# Nanobody mutations against 3-dehydroquinate dehydratase

The target is 3-dehydroquinate dehydratase from Actinomycetes.

Target sequence: MVLSGPNLNFLGRREPGLYGDVTLDQIGERVATEATRLGMTADFRQSNSESELVDAAQEAMSAFDAVIINPAGLSFTSIPLRDALAMLPVPVIEVHITNIMARPAEYLHHSHISPIATAVIMGAGAHGYELALQQAAHLAAEKH

Starting nanobody, numbered sequentially rather than by an antibody scheme: EVQLVESGGGLVQAGGSLRLSCVASGIGANLNWMAWYRQPPGNERDWVATIFLEYTFYADSVKGRFTVSRDNAKNTLYLQMNSLEPEDTATYYCWDEFREIWGQGTLVTVSS

Backbone model:
């Protein structure tokens, strides 16, 4: 399961800058292609709602082998999302398009998700989603 | 297009107060994830404060002195600056995180 948090649906539709020009639909296509190459299927979702993301995370308890999440601003605010992800019996891979540790705003250095994530990938742009899929496939292979 | 216009800068003596305003305009304008940055003369732009939904975050250097707020009815972001120090002298910029848009800036000068 691949989850994208608030406002990521506007990727590539705003001024050129920190997040680049790749749209979320283009990321979804890259994810689908990479998942197929890895012998996996990807369920790609985006929501602006904390409760919808919590429900999606809970669905992954039994229906998915890994969760890849870019929580966006919820990284810094959402205890409910953190708790839902922390309950999962599968790998949780946190993705950020930018290197949030290199950003000047101090609050960006303290993600609630990172302490409970299996892995954190930041600063790889849109490619970070494909790197996260590769890690998910690697972890799945180790269990078998 | 969304545009951001700052106002309220000026000259103030140390210990004084100012309130900065940032008016957001255009189709799709909202204030859900907004920030204030400042650029002291000859230095890099530094983060000051952020408002995300009902949450606020502050740089350590301004905690207890500055307050970020917004009025959604007026599409206006505010920065209340109290107990100003000469080190607060900078051009202050409004930032929209979602749209990656800067305002033009407003100069604040704090004299001793």
């Amino acid at each position: 399961m691949v989850l994208s948090g608030p406002n990521l649906n506007f990727l590539g539709r705003r001024e050129p800058g920190l997040y680049g020009d790749v749209t979320l639909d283009q990321i979804g296509e890259r994810v689908a292609t990479e998942a197929t190459r890895l012998g996996m299927t990807a369920d790609f979702r985006q929501s602006n709602s904390e409760s919808e993301l919590v429900d999606a995370a809970q669905e992954a308890m039994s229906a998915f082998d890994a969760v890849i999440i870019n929580p966006a601003g919820l990284s810094f605010t959402s205890i409910p999302l953190r708790d839902a992800l922390a309950m999962l019996p599968v790998p949780v891979i946190e993705v950020h398009i930018t290197n949030i540790m290199a950003r000047p705003a101090e609050y960006l250095h303290h993600s609630h998700i990172s302490p409970i994530a299996t892995a954190v990938i930041m600063g790889a742009g849109a490619h970070g989603y494909e790197l996260a899929l590769q890690q998910a496939a690697h972890l799945a292979a180790e269990k078998h | 297009e969304v545009q951001l216009v700052e106002s309220g800068g000026g000259l103030v003596q140390a210990g004084g107060s100012l309130r900065l305003s940032c008016v957001a305009s255009g189709i799709g304008a909202n204030l859900n994830w907004m920030a204030w940055y400042r650029q002291p003369p000859g230095n890099e732009r530094d983060w000051v404060a952020t408002i995300f939904l009902e949450y606020t975050f502050y740089a350590d250097s301004v905690k207890g002195r500055f307050t970020v707020s917004r009025d959604n009815a007026k599409n206006t972001l505010y920065l209340q600056m109290n107990s100003l120090e000469p080190e607060d002298t900078a051009t202050y910029y409004c930032w929209d995180e979602f749209r990656e848009i800067w305002g033009q800036g407003t100069l604040v000068t704090v004299s001793s």

All structures and binding effects here are predictions, not measurements, and may be mistaken.

## 1. F57Y

Problem: The nanobody's CDR2 residue Phe57 rests against the target's Thr77 and Tyr107. What does adding a hydroxyl with F57Y do?

Solution: The candidate is predicted to bind more weakly. It yields no reliable pose, so contacts cannot explain why.

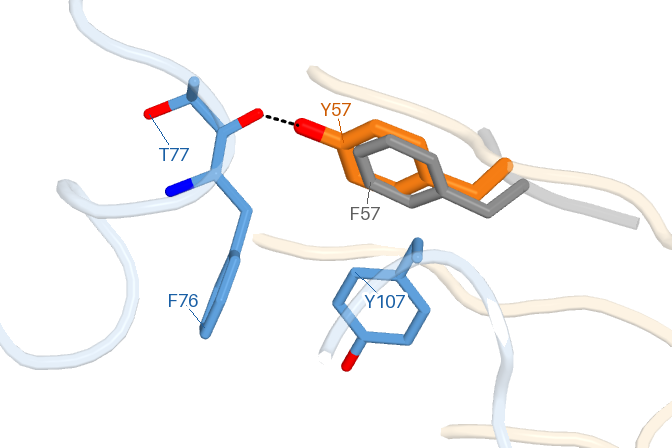
Close-up of F57Y with the target's Phe76, Thr77 and Tyr107, showing the old side chain in gray, the new in orange and target residues in blue. Throughout, dashed lines are the polar contacts of just the one model drawn; a bond that most other predictions lack is treated as absent in the text.

## 2. W33F

Problem: In CDR1, Trp33 lies against the target's Gly73 and hydrogen-bonds to Tyr107. How does W33F fare?

Solution: It comes out behind in the prediction. The pose is uncertain, though phenylalanine's smaller ring and missing NH are plausible causes.

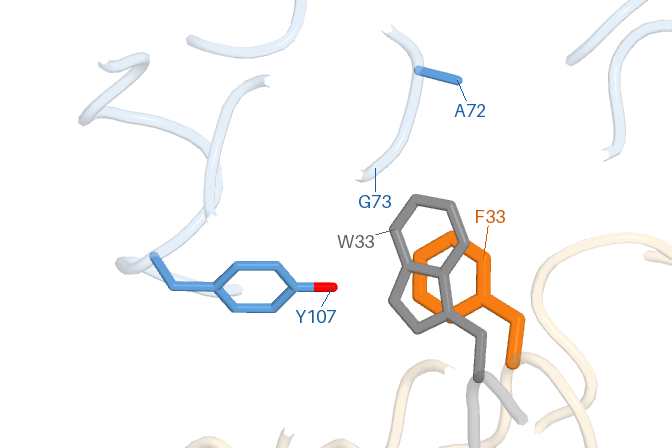
W33F beside the target's Ala72, Gly73 and Tyr107.

## 3. F52L + R99L

Problem: Phe52 in CDR2 contacts the target's Gly73 and Thr77, while Arg99 in CDR3 grazes its Arg14 and Glu15. What if both become leucine?

Solution: The pair is predicted to improve binding and becomes the running best. Leu52 keeps the same partners, and Leu99 settles against the target's Arg14. Removing a positive charge near that arginine may help, but this candidate cannot separate the mutations.

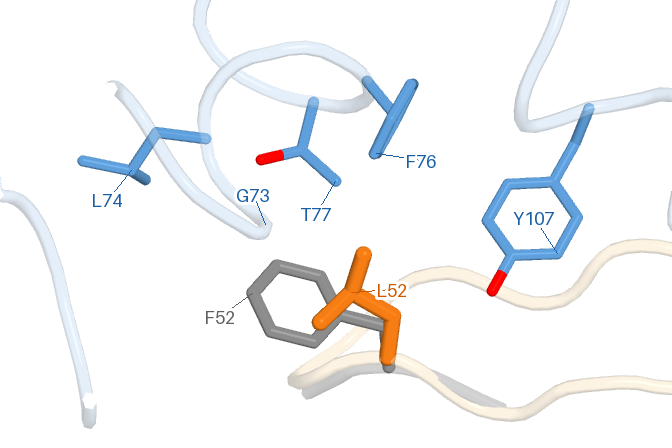
F52L with the target's Gly73, Leu74, Phe76, Thr77 and Tyr107.

## 4. W33Q

Problem: Trp33 now touches the target's Ala72, Gly73, Phe76 and Tyr107, still hydrogen-bonding to the last. What happens with W33Q?

Solution: Predicted binding weakens. Gln33 only brushes the target's Asn7 and Tyr107. With phenylalanine also behind, the site seems to need tryptophan's combination of a broad ring and a hydrogen-bond donor.

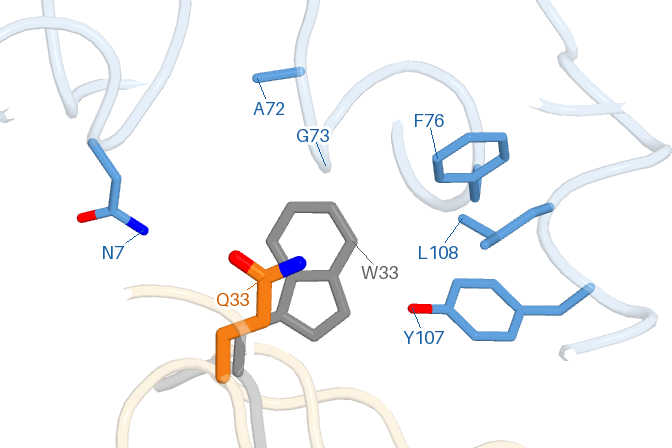
W33Q amid the target's Asn7, Ala72, Gly73, Phe76, Tyr107 and Leu108.

## 5. N32D

Problem: Asn32 in CDR1 has no lasting contact with the target. Does N32D matter?

Solution: The candidate is predicted to bind more tightly and is the new running best. Asp32 lightly touches the target's Asn7. A carboxylate could accept a hydrogen bond there, but so faint a contact explains little.

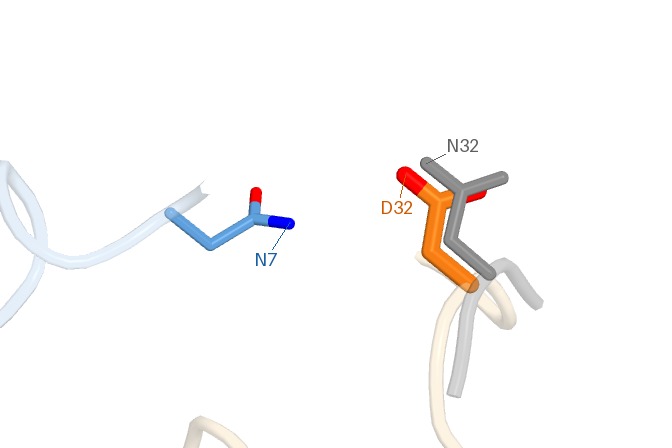
N32D near the target's Asn7.

## 6. E97D

Problem: Glu97 in CDR3 forms a salt bridge with the target's Arg103. What does shortening it with E97D do?

Solution: The mutation is predicted to impair binding. The bridge survives, but the nanobody's Trp33 loses contact with the target's Ala72. The shorter acid may keep its partner at the expense of fit elsewhere.

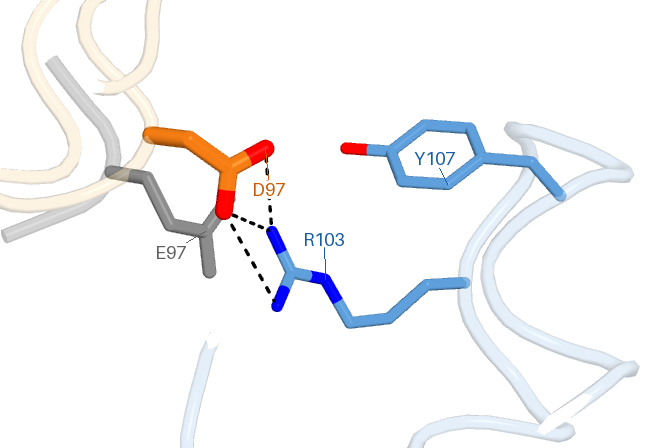
E97D with the target's Arg103 and Tyr107.

## 7. E100D

Problem: Glu100, also in CDR3, touches the target's Gly17 and hydrogen-bonds to the Leu18 backbone. How does E100D compare?

Solution: Predicted binding is about the same, so Glu100 stays. Asp100 keeps the hydrogen bond, and both it and the nanobody's Trp95 rest against the target's Leu18. Either acid apparently reaches this backbone.

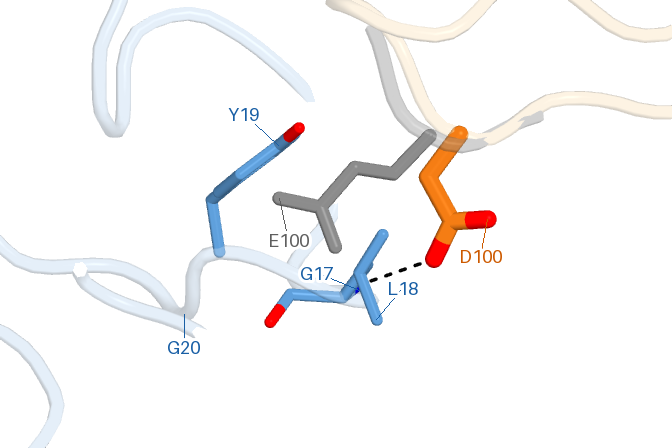
E100D alongside the target's Gly17, Leu18, Tyr19 and Gly20.

## 8. L53R + F98I

Problem: Leu53 in CDR2 has no consistent partner, and Phe98 in CDR3 leans on the target's Asn7. What follows from L53R + F98I?

Solution: This candidate comes out ahead in the prediction and takes over as the running best. Arg53 lies along the target's Pro6 and hydrogen-bonds to the Asn48 backbone. Ile98 keeps the target's Asn7 and adds Phe10. Arginine's reach and isoleucine's nonpolar fit could each contribute.

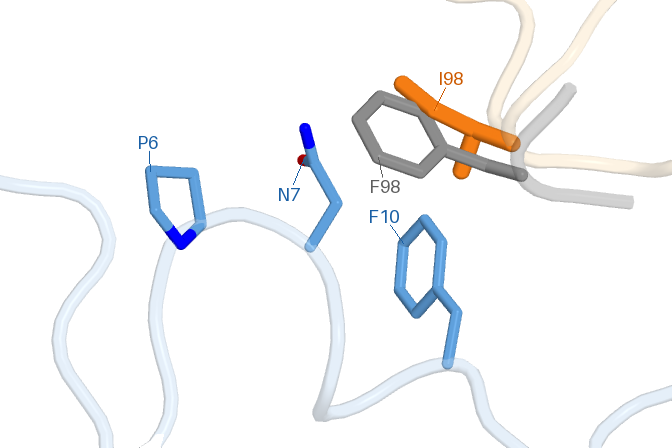
F98I with the target's Pro6, Asn7 and Phe10.

## 9. L52F

Problem: Leu52 sits against the target's helical Gly73, Phe76 and Thr77. What does restoring phenylalanine with L52F do?

Solution: Binding is predicted to tighten, making this the running best. Phe52 covers the target's Pro6, Gly73, Leu74 and Thr77. The nanobody's Asp32, Phe57 and Ile101 also gain packing on the target's Asn7, Thr77 and Arg14, respectively. A flat ring probably suits the space over glycine, which has no side chain. This suggests R99L drove candidate 3's gain, although the background has since changed.

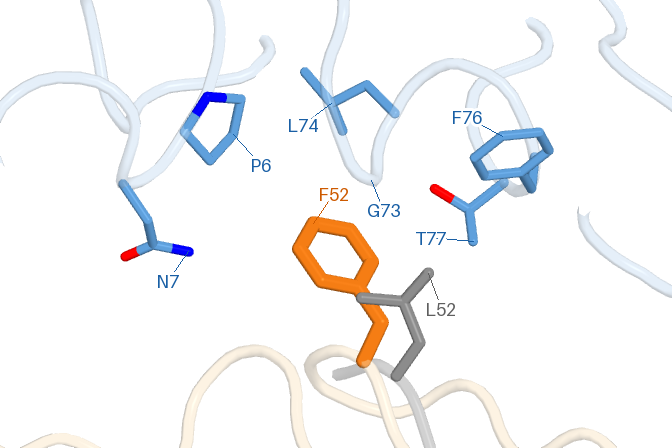
L52F among the target's Pro6, Asn7, Gly73, Leu74, Phe76 and Thr77.

## 10. Y55K + L99N

Problem: Tyr55 in CDR2 contacts the target's Thr77, and Leu99 now just skims its Phe10, Arg13 and Arg14. How does Y55K + L99N fare?

Solution: It falls behind in the prediction. Lys55 still meets the target's Thr77, while Asn99 grazes only Arg14. The nanobody's Phe57 gains the target's Phe76, but its Trp47 loses Pro104 and its Asp60 approaches the like-charged Glu106. Reduced nonpolar surface or that repulsion could be responsible, and neither mutation is isolated.

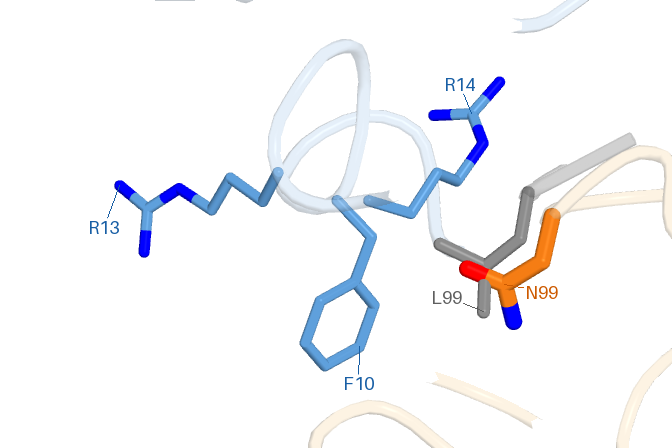
L99N with the target's Phe10, Arg13 and Arg14.

## 11. T50N + Y55R

Problem: In CDR2, Thr50 touches the target's Tyr107 and Tyr55 its Thr77. What is the effect of T50N + Y55R?

Solution: Together they are predicted to impair binding, even though Asn50 adds a hydrogen bond to the target's Tyr107 and Arg55 retains Thr77. The nanobody's Leu99 gains the target's Arg13, while Ile101 loses Arg14. Both candidates replacing Tyr55 with a positive residue trail, hinting that the ring matters, but each carries another mutation.

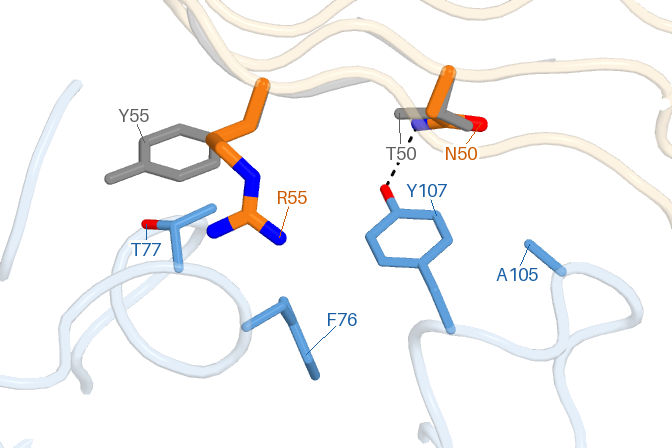
T50N + Y55R with the target's Phe76, Thr77, Ala105 and Tyr107.

## 12. F57H + L99N

Problem: Phe57 spans the target's Thr77 and Tyr107, and Leu99 skims its Phe10, Arg13 and Arg14. What does F57H + L99N do?

Solution: The candidate is predicted to bind much more weakly. His57 keeps the target's Tyr107 but loses Thr77, while Asn99 retains the same faint contacts. In the framework, Tyr37 gains the target's Pro104 and Trp47 loses Glu106. The smaller, more polar ring may fit poorly, though L99N could share the blame.

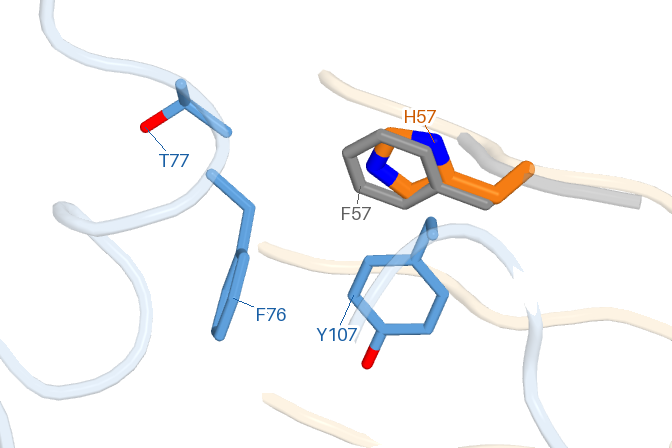
F57H beside the target's Phe76, Thr77 and Tyr107.

## 13. F52G

Problem: Phe52 covers the target's Pro6, Gly73, Leu74 and Thr77. What happens when F52G removes its side chain?

Solution: It comes out far behind in the prediction. Gly52 makes no stable contact, and the pose shifts. The nanobody's Asp32 loses its hydrogen bond and packing with the target's Asn7, Trp33 trades Ala72 for packing on Thr77 and Tyr107, and Asp60 nears the target's Glu106. The ring likely helps seat the whole nanobody.

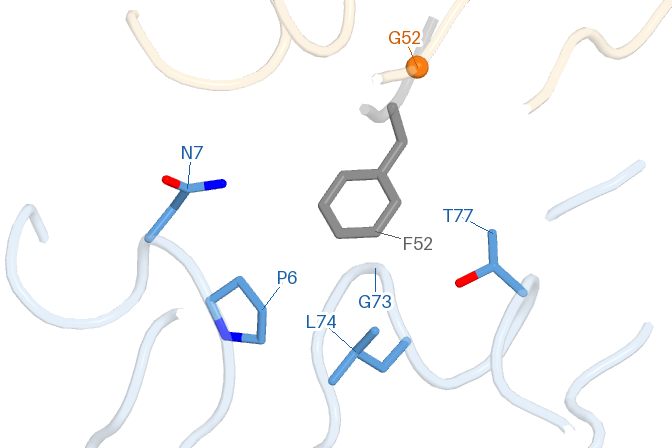
F52G with the target's Pro6, Asn7, Gly73, Leu74 and Thr77.

## 14. F57L

Problem: F57L keeps the side chain between the target's Thr77 and Tyr107 nonpolar but removes its ring. How does that compare?

Solution: Predicted binding is far weaker. Leu57 touches the target's Tyr107 but misses Thr77, and the nanobody's Trp47 loses Pro104. Hydrophobicity alone appears insufficient without phenylalanine's shape and reach.

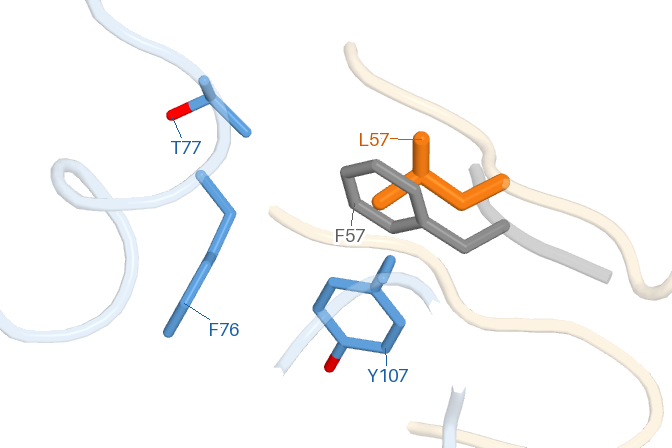
F57L near the target's Phe76, Thr77 and Tyr107.

## 15. F57Y + L99F

Problem: Phe57 links the target's Thr77 and Tyr107, while Leu99 brushes its Phe10, Arg13 and Arg14. What does enlarging both with F57Y + L99F do?

Solution: The pair is predicted to impair binding greatly. Tyr57 keeps the target's Tyr107 and hydrogen-bonds to the Phe76 backbone, but loses Thr77. Phe99 presses against the target's Phe10 and Arg14. The nanobody's Glu97 and Glu100 gain hydrogen bonds, while Asp32, Trp47 and Ile101 lose packing. Since F57Y alone trailed earlier, its hydroxyl may disturb the fit, leaving L99F's effect unknown.

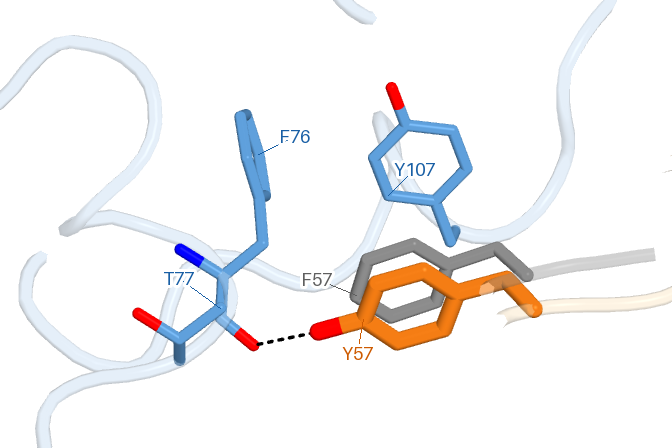
F57Y with the target's Phe76, Thr77 and Tyr107.

## The overall best

Candidate 9 is the overall best, carrying N32D + L53R + F98I + R99L. It is predicted to bind far more tightly than the starting nanobody, and its modelled interface is a confident one.

Final sequence: EVQLVESGGGLVQAGGSLRLSCVASGIGANLDWMAWYRQPPGNERDWVATIFREYTFYADSVKGRFTVSRDNAKNTLYLQMNSLEPEDTATYYCWDEILEIWGQGTLVTVSS

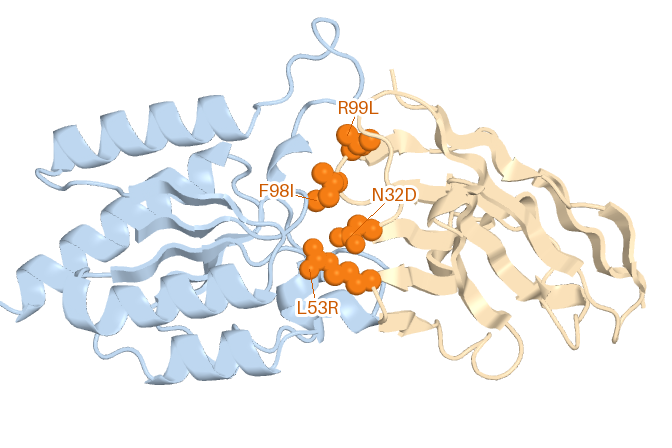
The whole final complex, with the target pale blue, the nanobody pale orange and side chains that differ from the start as orange spheres.

## What this target wants

The predictions favor aromatic coverage of the target's helical surface at Gly73, Thr77 and Tyr107. The nanobody supplies it with Trp33, which also donates a hydrogen bond, and phenylalanines at 52 and 57. Tyr55 and Thr50 border this patch, and framework Trp47 covers the target's Pro104 through Tyr107.

Around that core, they favor acids facing the target's arginines: glutamate at nanobody position 97 for Arg103, and Glu100, which pairs with Arg14 in the final model, although aspartate did about as well earlier. Asp32 suits the target's Asn7. Arg53 reaching the target's Asn48 backbone, and nonpolar Ile98 and Leu99 near its Phe10 and Arg14, are also favored, with support from paired mutations only.

The predictions discourage shrinking the nanobody's Trp33 or Phe52, replacing Phe57 even with close relatives, and shortening Glu97. More tentatively, they argue against positive charge at 55 and asparagine at 99. An added hydrogen bond is no guarantee of tighter predicted binding when packing is lost elsewhere.